Researcher: A phenylalanine flanked by valines on a strand marks this site on a glutaredoxin domain-containing protein from Strongyloidea. The binder is an antibody Fv, with heavy (HC) and light (LC) chains each numbered sequentially.

The target is: MVISKETPRNEINARIISDIHTHKVVMYSKTYCPYSKKLKKILALYSIKDLKIVELDKEKEMETMQTVLKSITGRSTVPQLFIAGVFVGGHDETRAIEDRGDLRKLLKKAQAL

The starting binder is: VH: QVQLVQSGAEVKKPGSSVKVSCKASGGSIFFSRISWVRQAPGQGLEWMGWIIPFLGRTNYAQKFQGRVIITADESSNTAYMELNSLKSEDTAVYYCAKPGEILSNGRFSIDLLGLDIWGQGTMVTVSS VL: DIVLTQTPLSLPVSLGDQASISCRSSQSLDPDIANLFLHWYLQKPGQSPKLLIYKASNRASGVPDRFSGSGSGTDFTLKISRVEAEDLGVYFCSQLQGYTRLTFGAGTKLELK

Predicted starting complex, target first:
């Protein structure tokens, strides 16, 4: 039997919420996005434990995943970074945090270092 | 365990401002979402806004936009709510509240918005 | 803005009764995850509110098992299997809306007949 169907939206929602809830650091990204690449460089300054990067452009259900993310964060763009379940923002917000010296503190509180 | 202790009761005249403090002990507010909620006598709970001090990010209820300023100071571990242009209908108990921290092996909770820890409340009376 | 409608607004009971309180949202951003942002509080006379139930169905620390929460989408219910005197007070539901705004229901006063 061949079943051609989209993944139900509730399963996509559950995956995204589970990832954000269970991984210490989650980044939603697109492989070609310059700001996603810049955010990855900021994160690479640290040996982050339990970092999950989701490349939305490689996901079959990319548009649905972006719609769910917009419901969660109010943003439709990448990158989107979560630490300890807290939406940090994209590249610019993370850069500002790093420039203040606060990113290490947040990663330590999340037990990601 | 974290406790939130608020500043004392205030009596204000219409048109003035009030600034209520919310000092945390037993844990930092820097990485938490701190919410301000008020309750007029005999009425329900009304969300005013929140701050995430770490991010410097605020969000205000539309009703209070332009009159409320929520701030936080990491060094004193204190959040503040300032309400300007006071009216008699602003007479209420003002609460600060925050989520508790729940950490388990590899698990973090998106329910940080569940307000587990509440201050004792600050009565603000606005009368002519 | 999304409105949370609680029913009933007043619930007279006898000790030992079962009590049921409803919270309905006027709309849901994403019905598959709405329960993750719905919480219940009890406010006893002269006290600050206390968190009872988080994420629709999880009891907060120290909350007796006679309290249970359920629901999804736009419809949520709090039940007390056997009301005790210490349960009297005002019950509020709340929901985060768009990951930005927190909304409270008007409250349900649980009181003795």
């Amino acid at each position: 039997m061949v079943i051609s169907k989209e993944t139900p939206r509730n399963e996509i929602n559950a995956r995204i919420i589970s990832d954000i809830h269970t991984h210490k650091v989650v980044m939603y990204s697109k492989t070609y996005c310059p700001y996603s690449k810049k955010l990855k460089k900021i994160l690479a300054l640290y040996s982050i434990k339990d970092l999950k990067i989701v490349e939305l452009d490689k996901e079959k259900e990319m548009e649905t995943m972006q719609t769910v993310l917009k419901s969660i964060t109010g943003r439709s763009t990448v990158p989107q970074l979560f630490i300890a379940g807290v939406f940090v923002g994209g590249h610019d917000e993370t850069r500002a945090i790093e420039d203040r010296g606060d990113l290490r503190k947040l990663l330590k509180k999340a037990q990601a270092l | 365990q974290v406790q939130l202790v608020q500043s004392g009761a205030e009596v204000k005249k219409p048109g003035s401002s009030v600034k209520v403090s919310c000092k945390a002990s037993g844990g930092s507010i820097f990485f938490s979402r701190i919410s301000w909620v008020r309750q007029a006598p005999g009425q329900g709970l009304e969300w005013m806004g929140w701050i995430i001090p770490f991010l410097g990010r605020t969000n205000y209820a539309q009703k209070f936009q332009g009159r409320v300023i929520i701030t936080a100071d990491e060094s004193s571990n204190t959040a503040y709510m300032e309400l300007n242009s006071l009216k008699s209908e602003d007479t209420a108990v003002y609460y600060c509240a925050k989520p508790g921290e729940i950490l388990s092996n590899g698990r973090f909770s998106i329910d940080l918005l569940g307000l587990d820890i509440w201050g004792q409340g600050t009565m603000v009376t606005v009368s002519s | 803005d999304i409105v949370l409608t609680q029913t009933p607004l007043s619930l007279p009971v006898s000790l030992g009764d079962q009590a049921s309180i409803s919270c309905r949202s006027s709309q849901s951003l994403d019905p598959d995850i709405a329960n993750l942002f719905l919480h219940w509080y009890l406010q006893k006379p002269g006290q600050s509110p206390k968190l009872l139930i988080y994420k629709a169905s999880n009891r907060a620390s120290g909350v007796p098992d006679r309290f249970s929460g359920s629901g999804s989408g736009t419809d949520f219910t709090l039940k007390i299997s056997r009301v005790e005197a210490e349960d009297l007070g005002v019950y509020f539901c709340s929901q985060l809306q768009g990951y930005t705004r927190l909304t409270f229901g008007a409250g349900t006063k649980l009181e003795l007949k």

How do they meet?

Modeller: All structures and outcomes here are computational predictions, with no experimental test behind them. HC Arg57 hydrogen-bonds to the backbone of target Phe87 and Val88, while HC Phe54 and Leu55 cover nearby hydrophobic residues. The first LC loop meets the helix bearing target Arg9 and Asn13. Each mutant is compared with its parent, the best design so far.

Researcher: What happens with HC arginine 57 to glutamate and LC aspartate 30 to serine?

Modeller: The pair is predicted to be severely damaging. No reliable pose emerges. Glutamate cannot donate arginine's hydrogen bonds, and serine cannot keep the salt bridge from LC Asp30 to target Arg9, so either could be responsible.

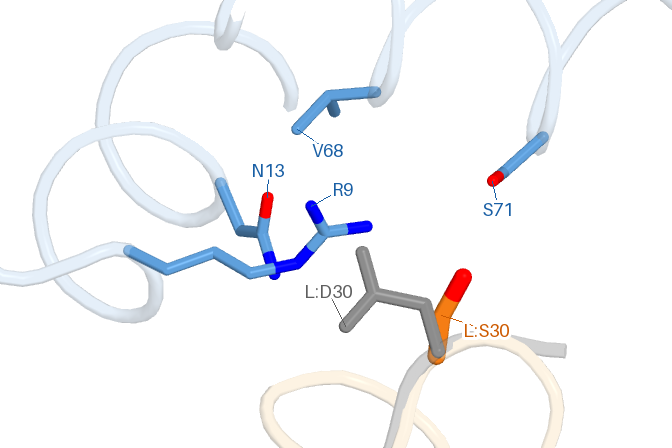
LC aspartate 30 (gray) to serine (orange), overlaid on the parent's pose, with target Arg9 and Asn13 in blue. Dashes in these pictures mark polar contacts in a single prediction; a bond that most other predictions lack is treated as absent in the text.

Researcher: And HC leucine 55 to phenylalanine with HC leucine 112 to arginine?

Modeller: This too is predicted to be very damaging, leaving the binder's placement uncertain. In the parent, HC Leu55 rests against target Val88 and Ile97, while HC Leu112 has no stable contact. Crowding by the ring or an awkwardly placed charge might explain it.

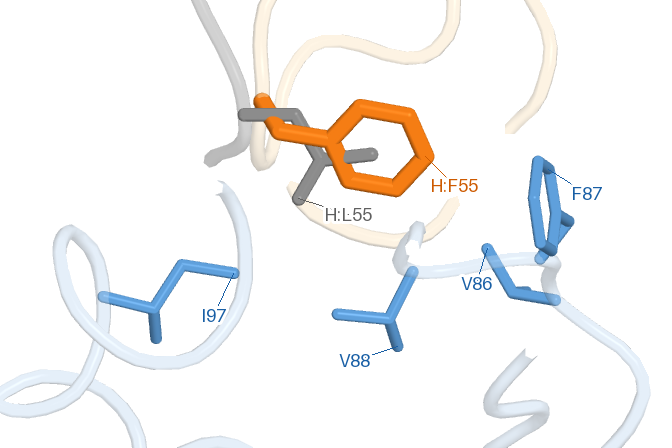
HC leucine 55 to phenylalanine, beside target Val88 and Ile97.

Researcher: What about HC phenylalanine 108 to tyrosine with LC aspartate 32 to glutamine?

Modeller: They are predicted to be tolerated, without gain, so the parent stays. HC Tyr108 keeps only target Ala84, losing the backbone bond to target His21. LC Gln32 still touches target Asn10 but lacks aspartate's hydrogen bonds, and the LC Asp30 salt bridge disappears. Those polar contacts seem dispensable.

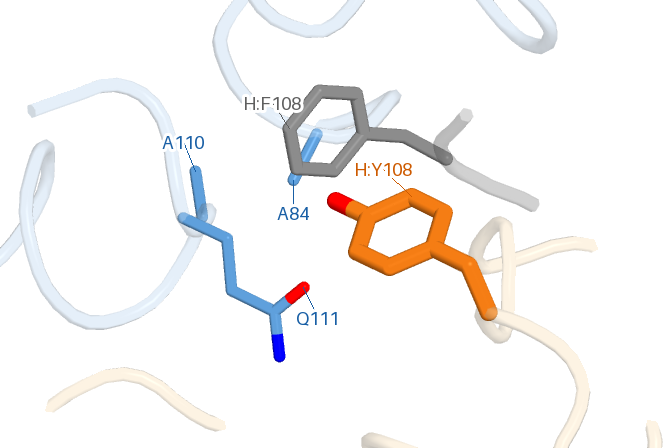
HC phenylalanine 108 to tyrosine, near target Ala84 and Ala110.

Researcher: How about HC isoleucine 52 to glutamate with HC leucine 112 to phenylalanine?

Modeller: This mutant is predicted to be advantageous and becomes the parent. Neither old residue had a steady contact; now HC Glu52 grazes target Val86, and HC Phe112 brushes target Ile17 and Ile72. HC Arg57 also no longer lies near target Arg75, which may ease repulsion. Neither substitution can be credited alone.

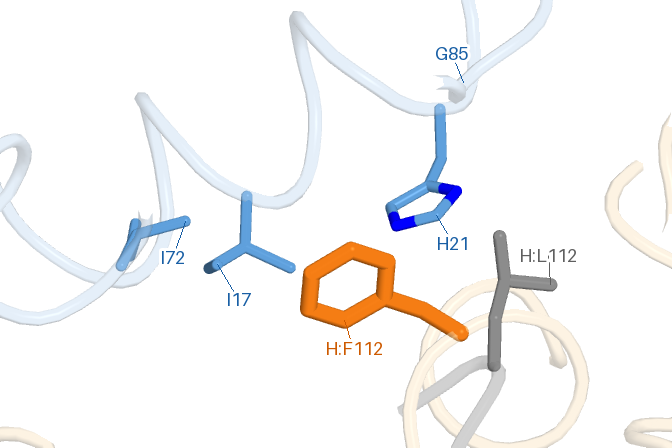
HC leucine 112 to phenylalanine, near target Ile17 and Ile72.

Researcher: What of HC arginine 57 to tyrosine with HC phenylalanine 112 to valine?

Modeller: Together they are predicted to be highly damaging. HC Tyr57 only skims the strand, without arginine's bond to the target Phe87 backbone, and HC Val112 meets target His21 instead of the isoleucines. The lost hydrogen bond is a plausible cause.

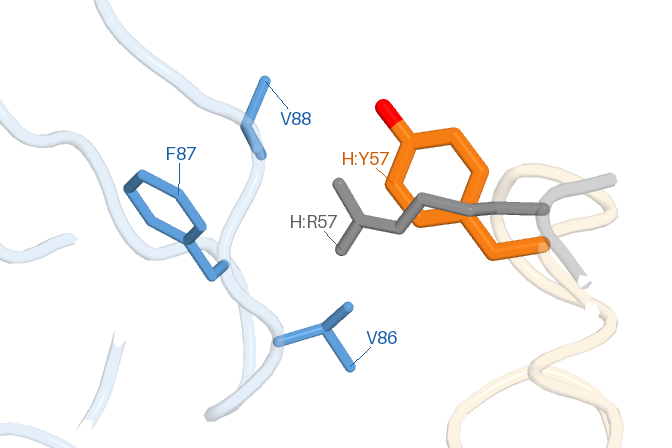
HC arginine 57 to tyrosine, beside target Phe87 and Val88.

Researcher: And HC leucine 55 to glutamine with LC isoleucine 33 to leucine?

Modeller: A strongly damaging effect is predicted. HC Gln55 trades packing against target Val86 for contact with Val88 and hydrogen bonds to that strand's backbone. LC Leu33 keeps target Asn13 and Ser71 and adds Val68. However, the binder shifts and HC Phe54 leaves target Leu106, so the new bonds may not repay the disturbed hydrophobic packing.

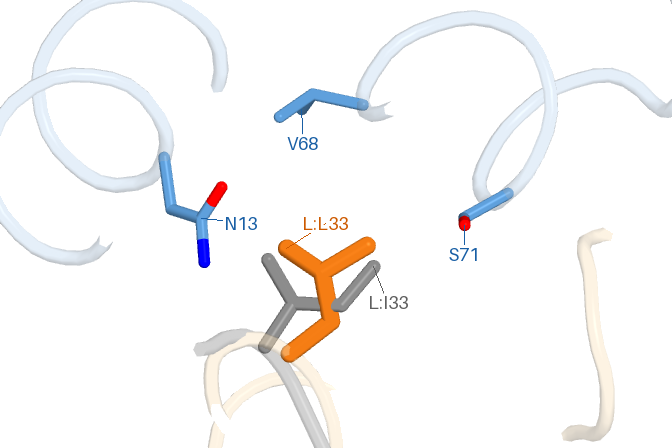
LC isoleucine 33 to leucine, among target Asn13, Val68 and Ser71.

Researcher: What follows from HC leucine 55 to valine with HC phenylalanine 112 to aspartate?

Modeller: The combination is predicted to be tolerated, and the parent is kept. HC Val55 lies against target Val88 and Ile97 instead of Val86, while HC Asp112 makes no lasting contact. A compact hydrophobic residue appears sufficient at HC position 55.

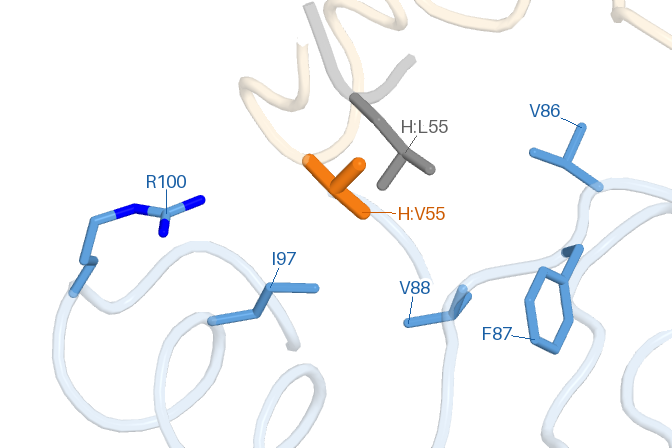
HC leucine 55 to valine, near target Val86, Val88 and Ile97.

Researcher: Suppose we take HC phenylalanine 112 to leucine and LC glycine 98 to proline?

Modeller: That is predicted to be tolerated, but is not carried forward. HC Leu112 settles against target Ile17 and Ile72, and LC Pro98 loses glycine's faint contact with target Ser71 through Thr73. Restoring leucine at no apparent cost hints that HC Glu52 mattered more in the earlier gain, though the proline clouds the comparison.

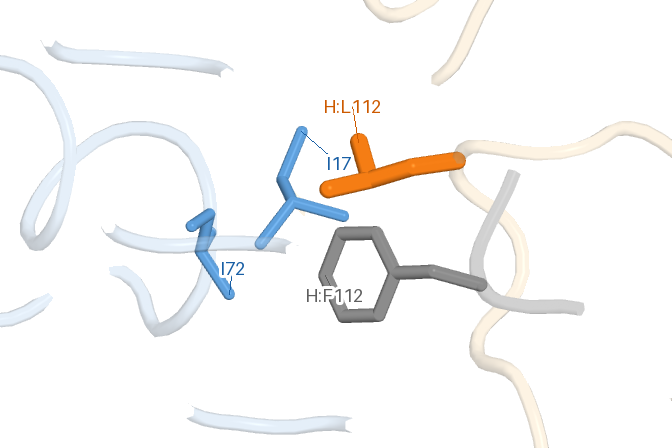
HC phenylalanine 112 to leucine, beside target Ile17 and Ile72.

Researcher: And HC phenylalanine 108 to leucine with HC phenylalanine 112 to valine?

Modeller: These are predicted to be tolerated, leaving the parent in place. The pose moves, HC Leu108 only grazes target Ile17 and Ile72 where the ring covered Ile17 and His21, and HC Val112 has no steady partner. Valine's acceptance here points toward HC Tyr57 as the earlier problem.

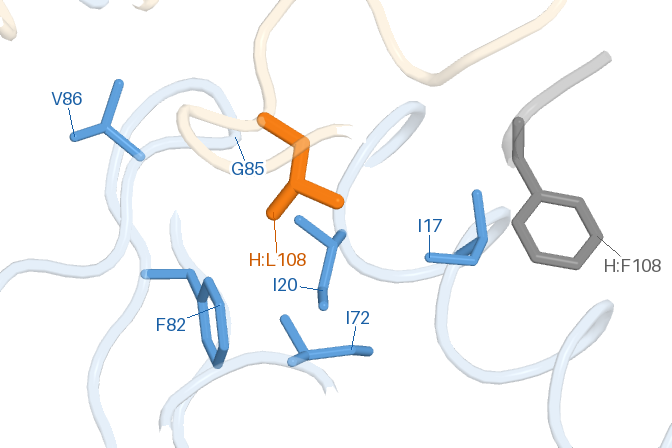
HC phenylalanine 108 to leucine, near target Ile17 and Ile72.

Researcher: How does HC glutamate 52 to serine fare with HC phenylalanine 54 to tyrosine?

Modeller: It is predicted to be severely damaging, with no dependable pose. In the parent, HC Phe54 nestles among target Ile83, Val86 and Leu106, where burying a hydroxyl could be costly. Losing HC Glu52 may also matter, despite its slight contact with target Val86.

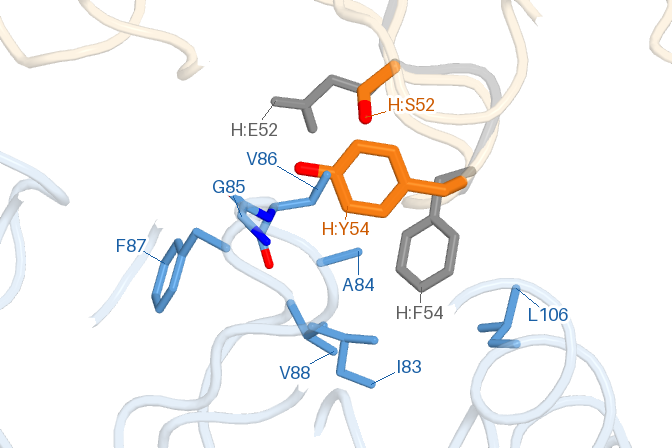
HC phenylalanine 54 to tyrosine and glutamate 52 to serine, overlaid on the parent's pose near target Ile83, Val86 and Leu106.

Researcher: What about HC phenylalanine 30 to tyrosine with HC phenylalanine 112 to histidine?

Modeller: The parent stands, as this pair is predicted to be tolerated without benefit. HC Tyr30 keeps target Lys109 and adds Leu106, while HC His112 leans on target Ile17 but leaves Ile72. LC Ile33 loses target Ser71, so small changes may cancel.

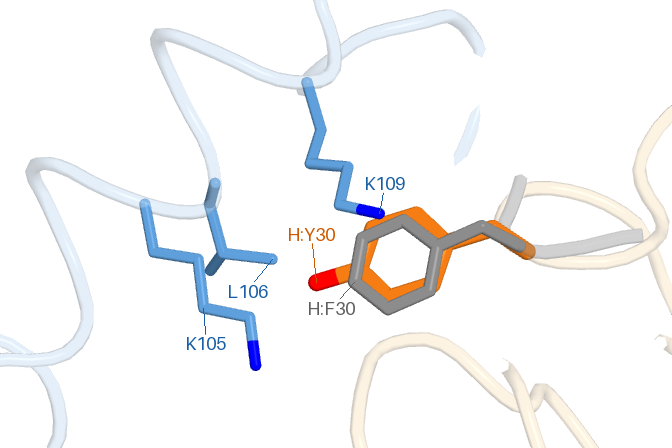
HC phenylalanine 30 to tyrosine, beside target Leu106 and Lys109.

Researcher: And HC phenylalanine 30 to isoleucine with LC asparagine 35 to phenylalanine?

Modeller: The pair is predicted to be advantageous, and both substitutions enter the parent. HC Ile30 gives up the contact with target Lys109, and LC position 35 has no steady contact before or after. The contacts do not explain this gain.

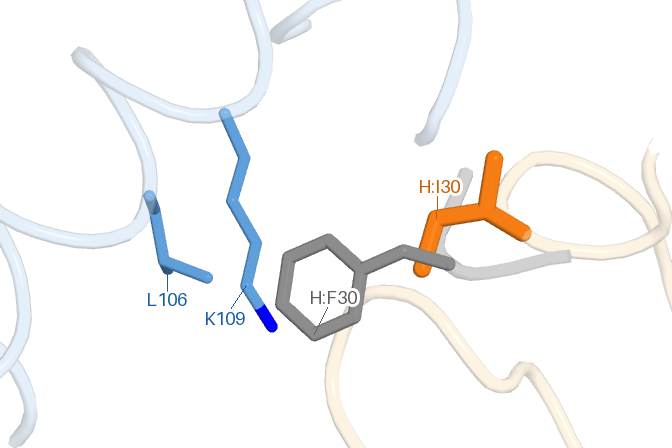
HC phenylalanine 30 to isoleucine, near target Leu106 and Lys109.

Researcher: What comes of HC arginine 107 to phenylalanine with LC tyrosine 99 to isoleucine?

Modeller: This mutant is predicted to be very damaging. HC Phe107 reaches target Ala84, where arginine had no stable partner. LC Ile99 keeps target Thr73 but loses Phe87, suggesting that contact between the aromatic rings matters.

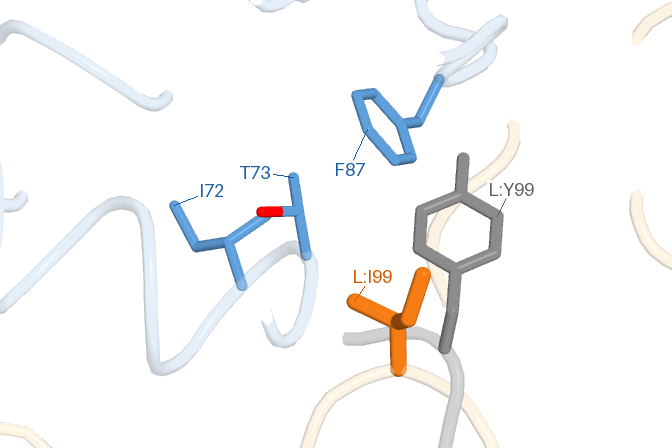
LC tyrosine 99 to isoleucine, with target Ile72, Thr73 and Phe87.

Researcher: And HC leucine 113 to phenylalanine with LC tyrosine 99 to isoleucine?

Modeller: That is predicted to be damaging, though less so. HC position 113 stays without steady contact, while LC Ile99 touches target Ile72 and Thr73 and again misses Phe87. The shared loss implicates removing the tyrosine, although that substitution never appears alone.

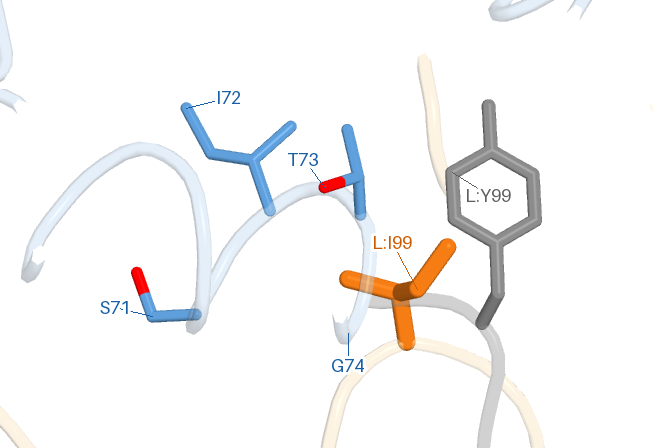
LC tyrosine 99 to isoleucine, with target Ser71, Ile72 and Thr73.

Researcher: Which design comes out best?

Modeller: The one carrying HC Ile30, Glu52 and Phe112 with LC Phe35, a set predicted to be highly advantageous over the start.

Its sequence is: VH: QVQLVQSGAEVKKPGSSVKVSCKASGGSIIFSRISWVRQAPGQGLEWMGWIEPFLGRTNYAQKFQGRVIITADESSNTAYMELNSLKSEDTAVYYCAKPGEILSNGRFSIDFLGLDIWGQGTMVTVSS VL: DIVLTQTPLSLPVSLGDQASISCRSSQSLDPDIAFLFLHWYLQKPGQSPKLLIYKASNRASGVPDRFSGSGSGTDFTLKISRVEAEDLGVYFCSQLQGYTRLTFGAGTKLELK

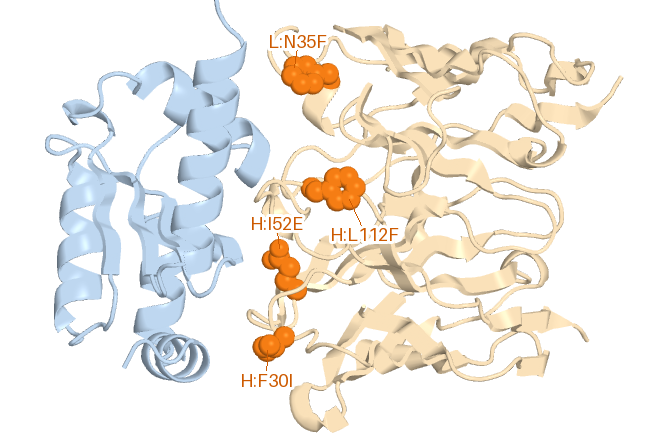
The final complex, with the target pale blue, the binder pale orange and the substituted side chains as orange spheres.

Researcher: So what does this target want from a binder?

Modeller: The predictions favor hydrophobic cover over target Ile83, Val86, Val88 and Leu106, from phenylalanine at HC 54 and leucine or valine at HC 55. They favor arginine at HC 57, bonding to the backbone of target Phe87 and Val88, and tyrosine at LC 99 against target Phe87. HC Glu52, HC Ile30 and LC Phe35 seem worth keeping, for unclear reasons. HC 108 and 112 accept varied side chains, though arginine at HC 112 is suspect.

Because substitutions come in pairs, each preference is an inference. With that caution, avoid polar groups at HC 54 and 55, extra bulk at HC 55, and replacing HC Arg57 or LC Tyr99.